Target, the EIIA 2 component of a phosphoenolpyruvate-dependent sugar PTS family porter from Olsenella: MMGMGSAFGELFLRDAVYVIDAQSQEEVFDQLGERLMAAGLVREGYLSHVKRREATYPTGLSMAPVDPRFPNIAVPHTETEYSTCTCLVPVKLVNPVTWHDMIDVDRTFEVGFLFAILNVDKSSEAGLLAVVMDFINSNDPDELVDFFALDDPGRIYDFLVSHSV

Starting binder, a 79-residue minibinder: QSEFYSLIISLLSEVLGELGDINFEIIGESEDSIDFEITSKGKTYYFTFDLSEFDDDDTDEEIIEKLRKFYKEIKEAVQ

Structure prediction before any mutation:
Amino acid sequence: MMGMGSAFGELFLRDAVYVIDAQSQEEVFDQLGERLMAAGLVREGYLSHVKRREATYPTGLSMAPVDPRFPNIAVPHTETEYSTCTCLVPVKLVNPVTWHDMIDVDRTFEVGFLFAILNVDKSSEAGLLAVVMDFINSNDPDELVDFFALDDPGRIYDFLVSHSV
Amino acid sequence: QSEFYSLIISLLSEVLGELGDINFEIIGESEDSIDFEITSKGKTYYFTFDLSEFDDDDTDEEIIEKLRKFYKEIKEAVQ
Repeated sequence: MMGMGSAFGELFLRDAVYVIDAQSQEEVFDQLGERLMAAGLVREGYLSHVKRREATYPTGLSMAPVDPRFPNIAVPHTETEYSTCTCLVPVKLVNPVTWHDMIDVDRTFEVGFLFAILNVDKSSEAGLLAVVMDFINSNDPDELVDFFALDDPGRIYDFLVSHSV
Repeated sequence: QSEFYSLIISLLSEVLGELGDINFEIIGESEDSIDFEITSKGKTYYFTFDLSEFDDDDTDEEIIEKLRKFYKEIKEAVQ
């Protein structure tokens, strides 16, 4: 069931959209993990495991082939036992931070936006990544440029829930 | 299986798009495979991505490892 374009929007929580200013990937994860713990969205062990998984399976995605005006993004996630819900957590990075590419792992680039994936059902994990990619590939690029430039959590949330695929 | 098709195409399109001086086109597809034509510096190469190896139960790490191997094969051939 699901159905409608609203299925994508149901993956977001209004109070779980963050704007982080950090100078390194480690600092991004430290701040993100602190906020997710405080919100009750992750369990003890999330921070160490998301850092470990990122080192082995980086989640950076270069957006230049899609549209060179977009920031590059990343989709950090870890094992399902460290999440309390299934949702996507948007994170605007005020200062872009270096990430490794998911497929060409020796390549690095600066990332300006994250969709952190929290998931309690391992069988839906690839589907959550697919939903993020569908969002990026299915929306008007001019609107996505404006979206990626937002720095207000409420406006970020409002865009995502109104632009389902 | 169709659930992973668009994801695979999106991820391959993005990483292949970063190679520079390369054009790729899907020239055939079936339930079990996607055929690619890749043109680089006047030479044409053909690759087939085997979809029959993917299971709805595959973890994203397993999908990523298969994509990494396929991408590496293309990169080594065209460079």

The target site has a nonpolar middle formed by M102, I103, L129 and M133, with Y57 to one side and charged residues such as R53, D104, R107 and E125 around it. The binder meets it with two helices. On the first, L7, L11 and V15 lie against nonpolar side chains. On the second, I64, L67, R68 and Y71 gather around the target's M102 and I103.

Every structure and binding outcome here comes from prediction, and none from measurement. Each candidate mutates the running best, initially the starting binder, and is compared with it.

## Candidate 1: position 10

S to F at position 10 leaves predicted affinity about the same. On the first helix, serine touches target M133 and hydrogen bonds to target N137. Phenylalanine loses the bond but lies against both residues and reaches target M63, so the added packing may simply offset the loss. The mutation is not kept.

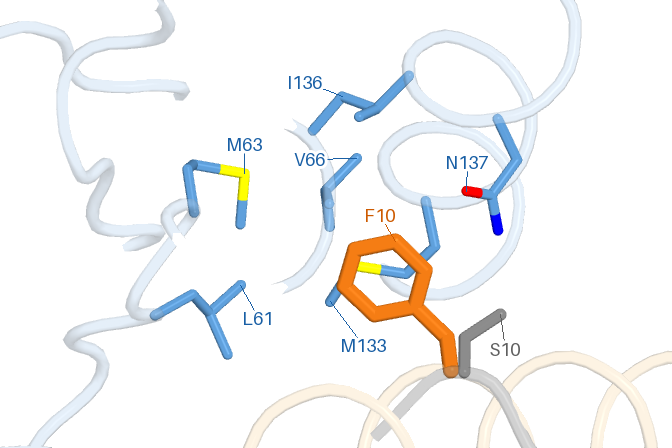
S to F at position 10 near target M63, M133 and N137, with the old side chain gray, the new one orange and target residues blue. In every panel, a dashed line is a polar contact in that particular model; the discussion ignores those that don't recur across predictions.

## Candidate 2: position 68

With R to D at position 68, predicted affinity falls sharply. The arginine, on the second helix, stretches across target Y57, I103 and V105 and hydrogen bonds to the backbone of target M102. The variant has no reliable pose, but aspartate is presumably too short for that packing and cannot donate the bond. R68 stays.

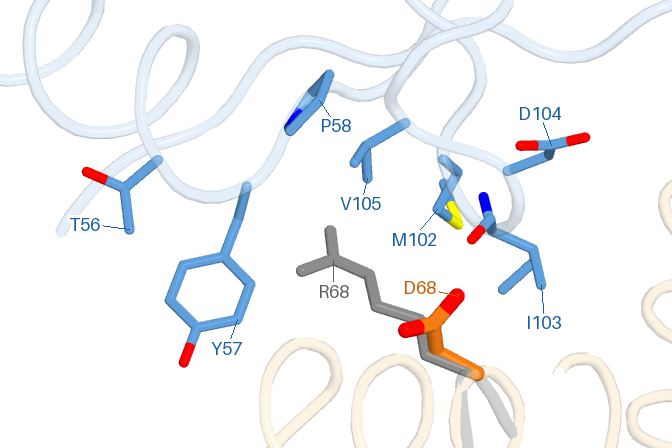
R to D at position 68, overlaid on the running best's pose, near target Y57, M102, I103 and V105.

## Candidate 3: positions 6 and 11

S to H at position 6 and L to D at position 11 are predicted to diminish binding greatly. The binder's S6 only grazes target D134, whereas its L11 rests on target M102. No dependable complex emerges. Burying a charge against methionine is the likelier problem, though the mutations are not tested apart. Both are dropped.

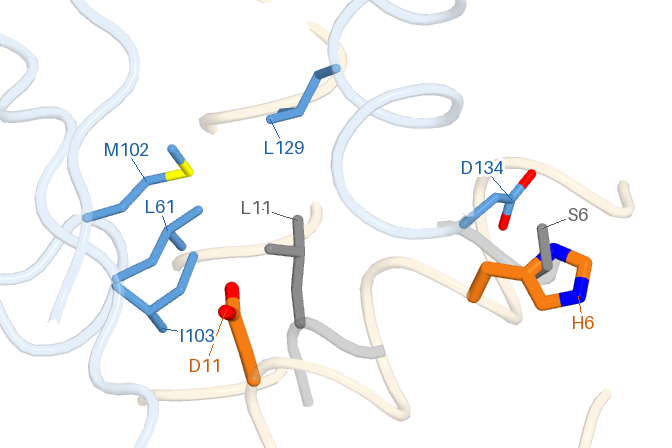
S to H at position 6 and L to D at position 11, overlaid on the running best's pose, near target M102, L129 and D134.

## Candidate 4: positions 15 and 68

The candidate with V to L at position 15 and R to I at position 68 is expected to be a much weaker binder. Both original residues touch target I103, and the variant's placement is too uncertain to read. Isoleucine lacks arginine's reach and hydrogen bonding, which would fit candidate 2, but leucine may also contribute. Neither is kept.

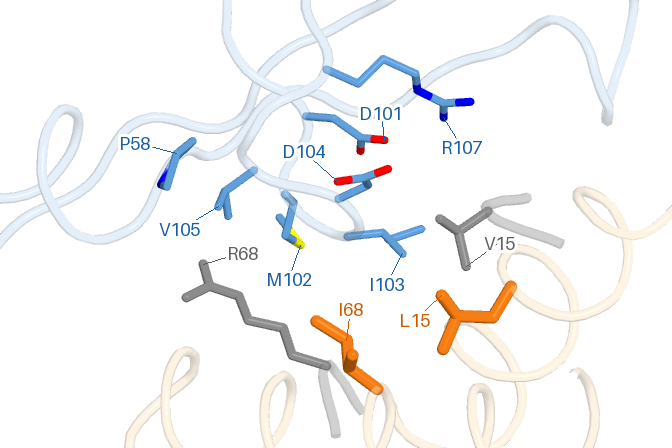
V to L at position 15 and R to I at position 68, near target M102, I103 and V105.

## Candidate 5: position 18

E to A at position 18 makes no real difference to predicted affinity. Glutamate hydrogen bonds to target S62, touches target P65 and forms a salt bridge with target R107. Alanine retains only packing against R107. These polar links may be worth little because water competes for them. The running best keeps E18.

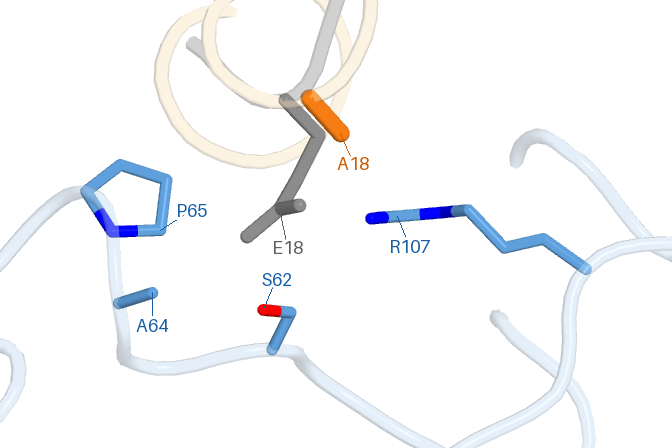
E to A at position 18, near target S62, P65 and R107.

## Candidate 6: position 14

Predicted affinity rises with L to replace the glutamate, E to L at position 14. The old side chain, on the first helix, touches target V66. Leucine instead settles against target L61, M63 and M133. This nonpolar patch probably suits a hydrocarbon side chain better than a carboxylate, which is costly to strip of water. This candidate becomes the running best.

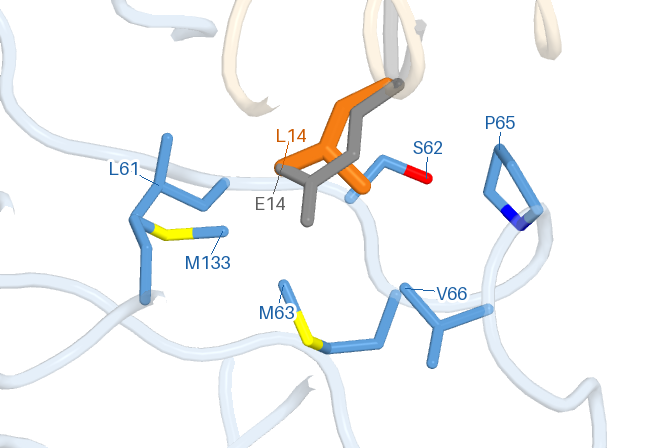
E to L at position 14, near target L61, M63, V66 and M133.

## Candidate 7: positions 15 and 33

V to P at position 15 and S to G at position 33 together are predicted to boost binding. Proline touches target I103, as valine does, and position 33, on a strand, makes no lasting target contact in either form. Binder L11 gains target L129, while binder S10 loses its bond to target N137 and binder L14 leaves target M133.

Proline often bends a helix and might reseat this one, but the contacts do not explain the gain or assign it to either mutation. Both join L14 in the running best.

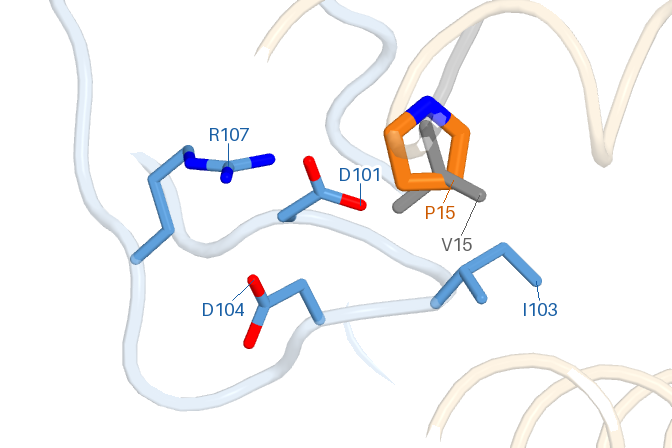
V to P at position 15, near target I103, D104 and R107.

## Candidate 8: positions 10 and 11

Predicted affinity is lower with S to A at position 10 and L to F at position 11. Alanine preserves serine's contact with target M133. Phenylalanine keeps leucine's contacts with target M102, L129 and M133 and adds target L61. The ring may crowd a space that leucine already fills, although alanine's share is unknown. Both are discarded.

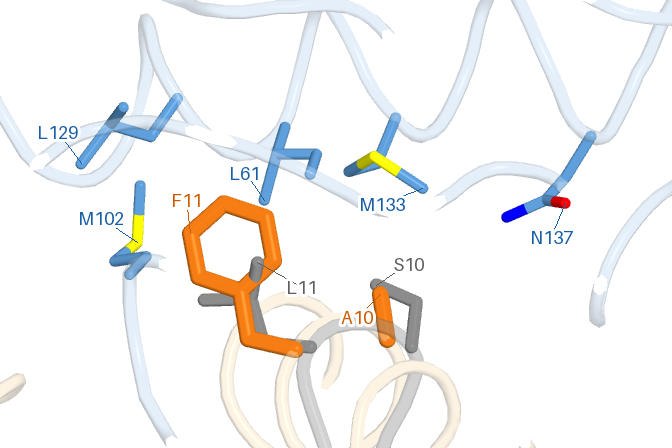
S to A at position 10 and L to F at position 11, near target L61, M102, L129 and M133.

## Candidate 9: positions 17 and 68

G to A at position 17, paired with R to K at position 68, gives what is expected to be a weaker binder. Alanine rests on target P65, which glycine only brushes. Lysine still lies along target I103 and V105 but loses target Y57 and the M102 backbone bond. Binder E65 also loses its bond to Y57, and binder L14 shifts from target M63 to P65.

Positive charge alone seems a poor substitute for arginine's flat, hydrogen-bonding tip, though position 17 could share the cost. The running best stands.

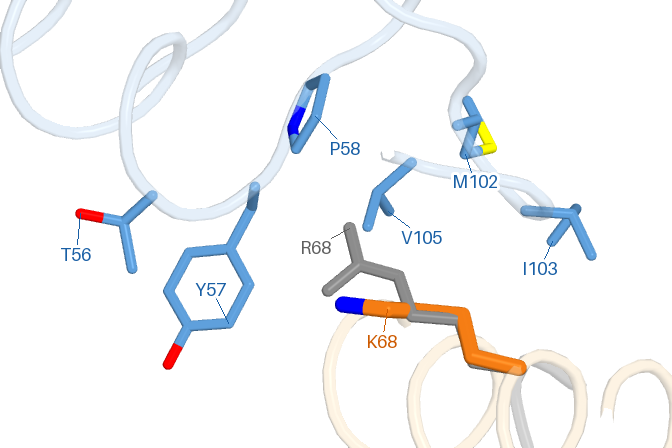
R to K at position 68, near target Y57, M102, I103 and V105.

## Candidate 10: positions 18 and 64

Predicted affinity falls steeply after E to I at position 18 and I to A at position 64. The new I18 touches target P65 and R107 but gives up the bond to target S62. On the second helix, I64 lies against target Y57 and M102, whereas alanine merely grazes target I103. Binder E65 also leaves Y57.

Since candidate 5 tolerates losing the S62 bond, a gap at position 64 is the more plausible cause, though not an isolated one. Neither mutation is kept.

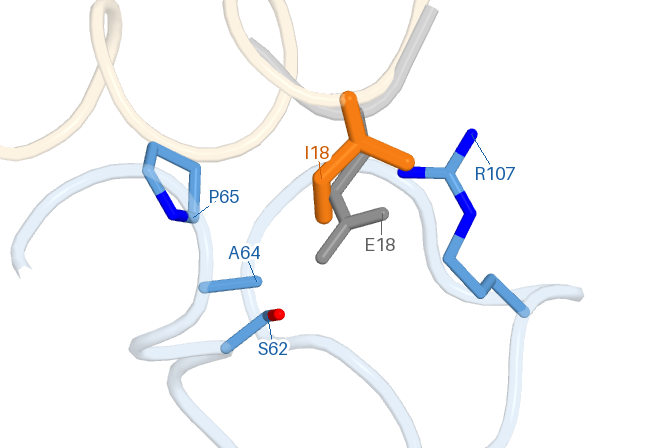
E to I at position 18, near target S62, P65 and R107.

## Candidate 11: positions 57 and 60

D to T at position 57 and D to I at position 60 leave predicted affinity essentially level. The binder's loop position 57 has no stable target contact either way. Its D60 forms a salt bridge with target R53 and a hydrogen bond with target H77, but sits close to the like charge of target E125. Isoleucine trades these for packing on target E125, A126 and L129. The pair is not adopted.

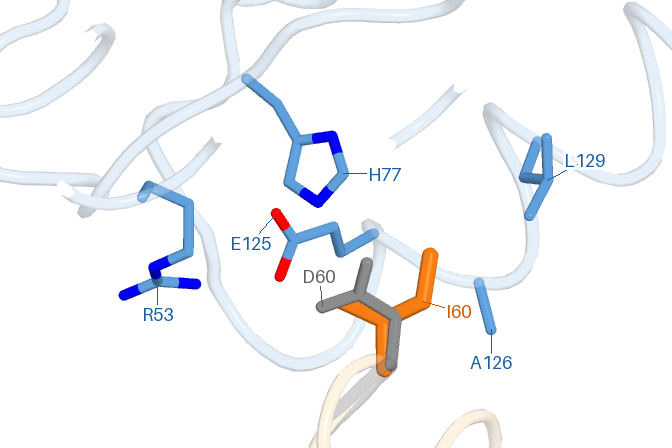
D to I at position 60, near target R53, H77, E125, A126 and L129.

## Candidate 12: position 60

D to I at position 60, on its own, also holds predicted affinity steady. Isoleucine again lies against target E125, A126 and L129. Binder I64 gains target I103, while binder E65 loses its bond to target Y57 and binder R68 leaves that ring. New packing and relief from repulsion appear to balance the losses. D60 remains.

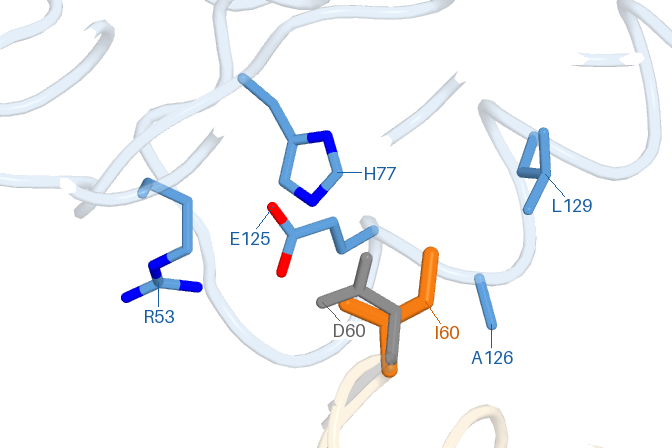
D to I at position 60 as a single mutation, near target R53, H77, E125, A126 and L129.

## Candidate 13: positions 11 and 71

L to F at position 11 with Y to L at position 71 is predicted to diminish binding severely. The variant cannot be placed with confidence. In the running best, L11 sits among target M102, L129 and M133, and Y71 covers target I103 and hydrogen bonds to target D104. Leucine cannot make that bond, which may compound the crowding suspected in candidate 8. Both are dropped.

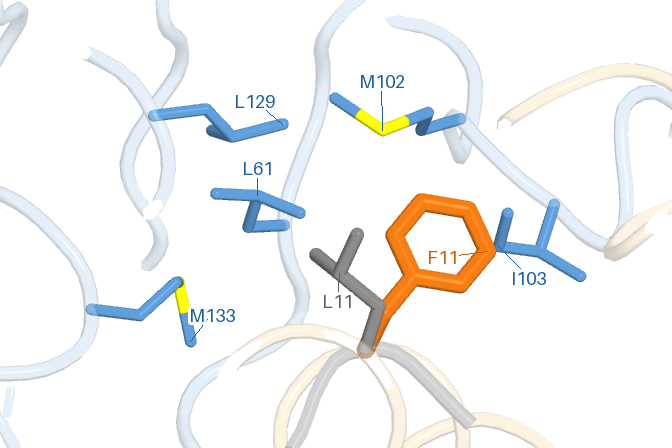
L to F at position 11, overlaid on the running best's pose, near target M102, L129 and M133.

## Candidate 14: positions 14 and 60

With L to Y at position 14 and D to R at position 60, predicted affinity is far lower. Tyrosine keeps target L61 and M63, adds target V66 and M133, and hydrogen bonds to target N137. Arginine still bonds to target H77, but the salt bridge with target R53 disappears, and binder R68 leaves target Y57.

Losing that bridge is tolerated in candidate 12, so tyrosine's bulk or a positive charge near R53 may be responsible. The contacts do not settle it, and neither mutation is kept.

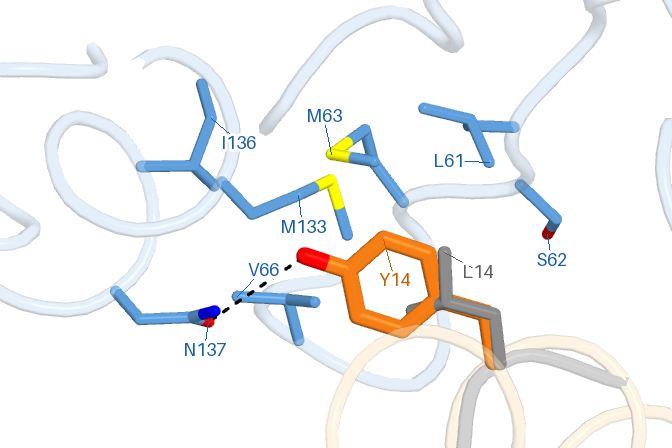
L to Y at position 14, near target L61, M63, V66, M133 and N137.

## Candidate 15: position 57

Predicted affinity barely moves with D to T at position 57. Neither side chain engages the target consistently from this binder loop, which fits the similar outcomes of candidates 11 and 12. The running best is unchanged.

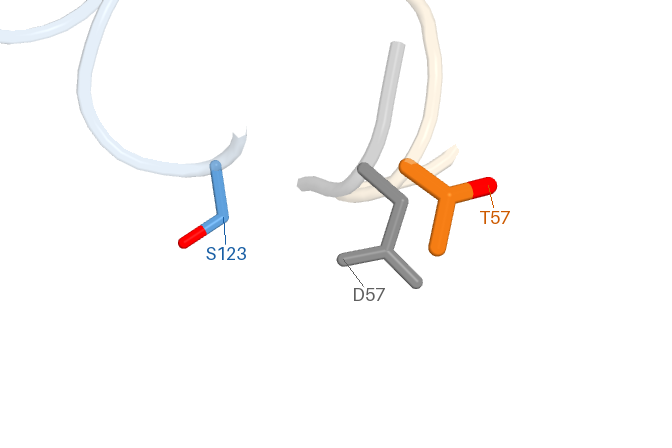
D to T at position 57, with target S123.

## Candidate 16: positions 7 and 65

L to W at position 7 and E to Y at position 65 lower predicted affinity. Tryptophan keeps target L129 and A130 but loses target A126. Tyrosine gives up glutamate's packing and hydrogen bond with target Y57 and finds no steady partner. Binder D60 moves from target R53 and H77 to A126, hinting that a bulky ring shifts the fit. Both are discarded.

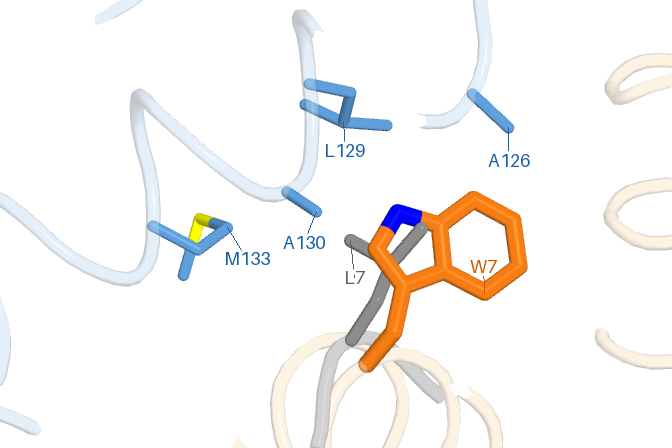
L to W at position 7, near target A126, L129 and A130.

## Candidate 17: position 65

E to T at position 65 is expected to bind about as well as the running best. The shorter threonine hardly reaches target Y57, so glutamate's bond there appears dispensable. This points toward tryptophan in candidate 16, without clearing the larger tyrosine. E65 stays.

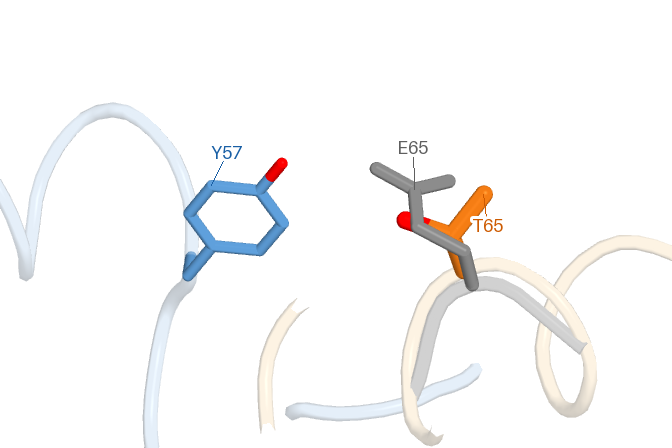
E to T at position 65, near target Y57.

## Candidate 18: positions 7 and 56

Predicted affinity drops a long way with L to R at position 7 and D to E at position 56. Arginine touches target A130 and bonds to the backbone of target A126, but loses leucine's packing on A126 and L129. Binder loop position 56 has no lasting target contact in either form. Binder L14 leaves target M63, and binder D60 loses target R53 and H77. A charge on this nonpolar helix face is the likelier cause, though it is not tested alone. Neither is kept.

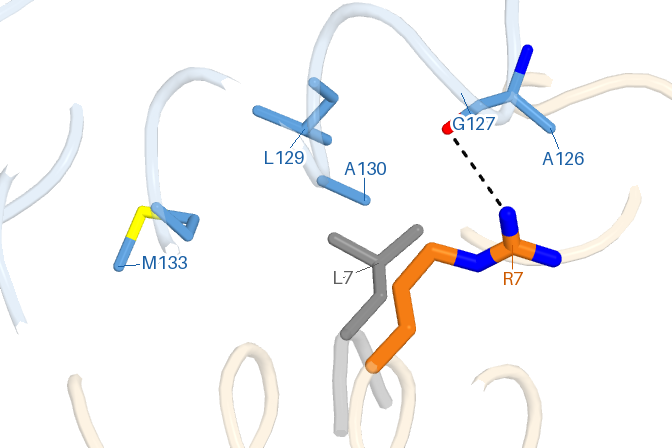
L to R at position 7, near target A126, L129 and A130.

## What this target wants

The best design overall is candidate 7, carrying E to L at position 14, V to P at position 15 and S to G at position 33. Its modelled interface is confident, and its predicted affinity is far higher than the starting binder's.

Final sequence: QSEFYSLIISLLSLPLGELGDINFEIIGESEDGIDFEITSKGKTYYFTFDLSEFDDDDTDEEIIEKLRKFYKEIKEAVQ

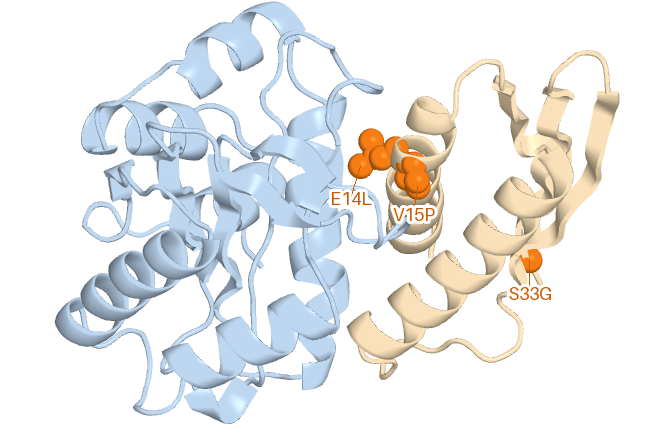
The final complex, with the target pale blue, the binder pale orange and side chains that differ from the start as orange spheres.

On the binder's first helix, the predictions favor leucines at positions 7, 11 and 14, covering the target's nonpolar surface from A126 and L129 across to L61, M63 and M102. The evidence is clearest at position 14, where leucine alone improves on glutamate. P15, against target I103, is favored in combination with G33.

On the second helix, they favor arginine at position 68, spanning target Y57, I103 and V105 and bonding to the M102 backbone. Paired mutations also support a substantial nonpolar side chain at position 64 and a tyrosine at position 71 that reaches target D104. Binder positions 10, 18, 57, 60 and 65 each accept a substitution with little predicted effect, so their polar contacts, where present, seem secondary.

The predictions argue against replacing R68 or shrinking I64, and against charges or large rings among the three leucines, although most of those changes are seen only in pairs. A side chain that fits appears to matter more here than one that touches more of the target.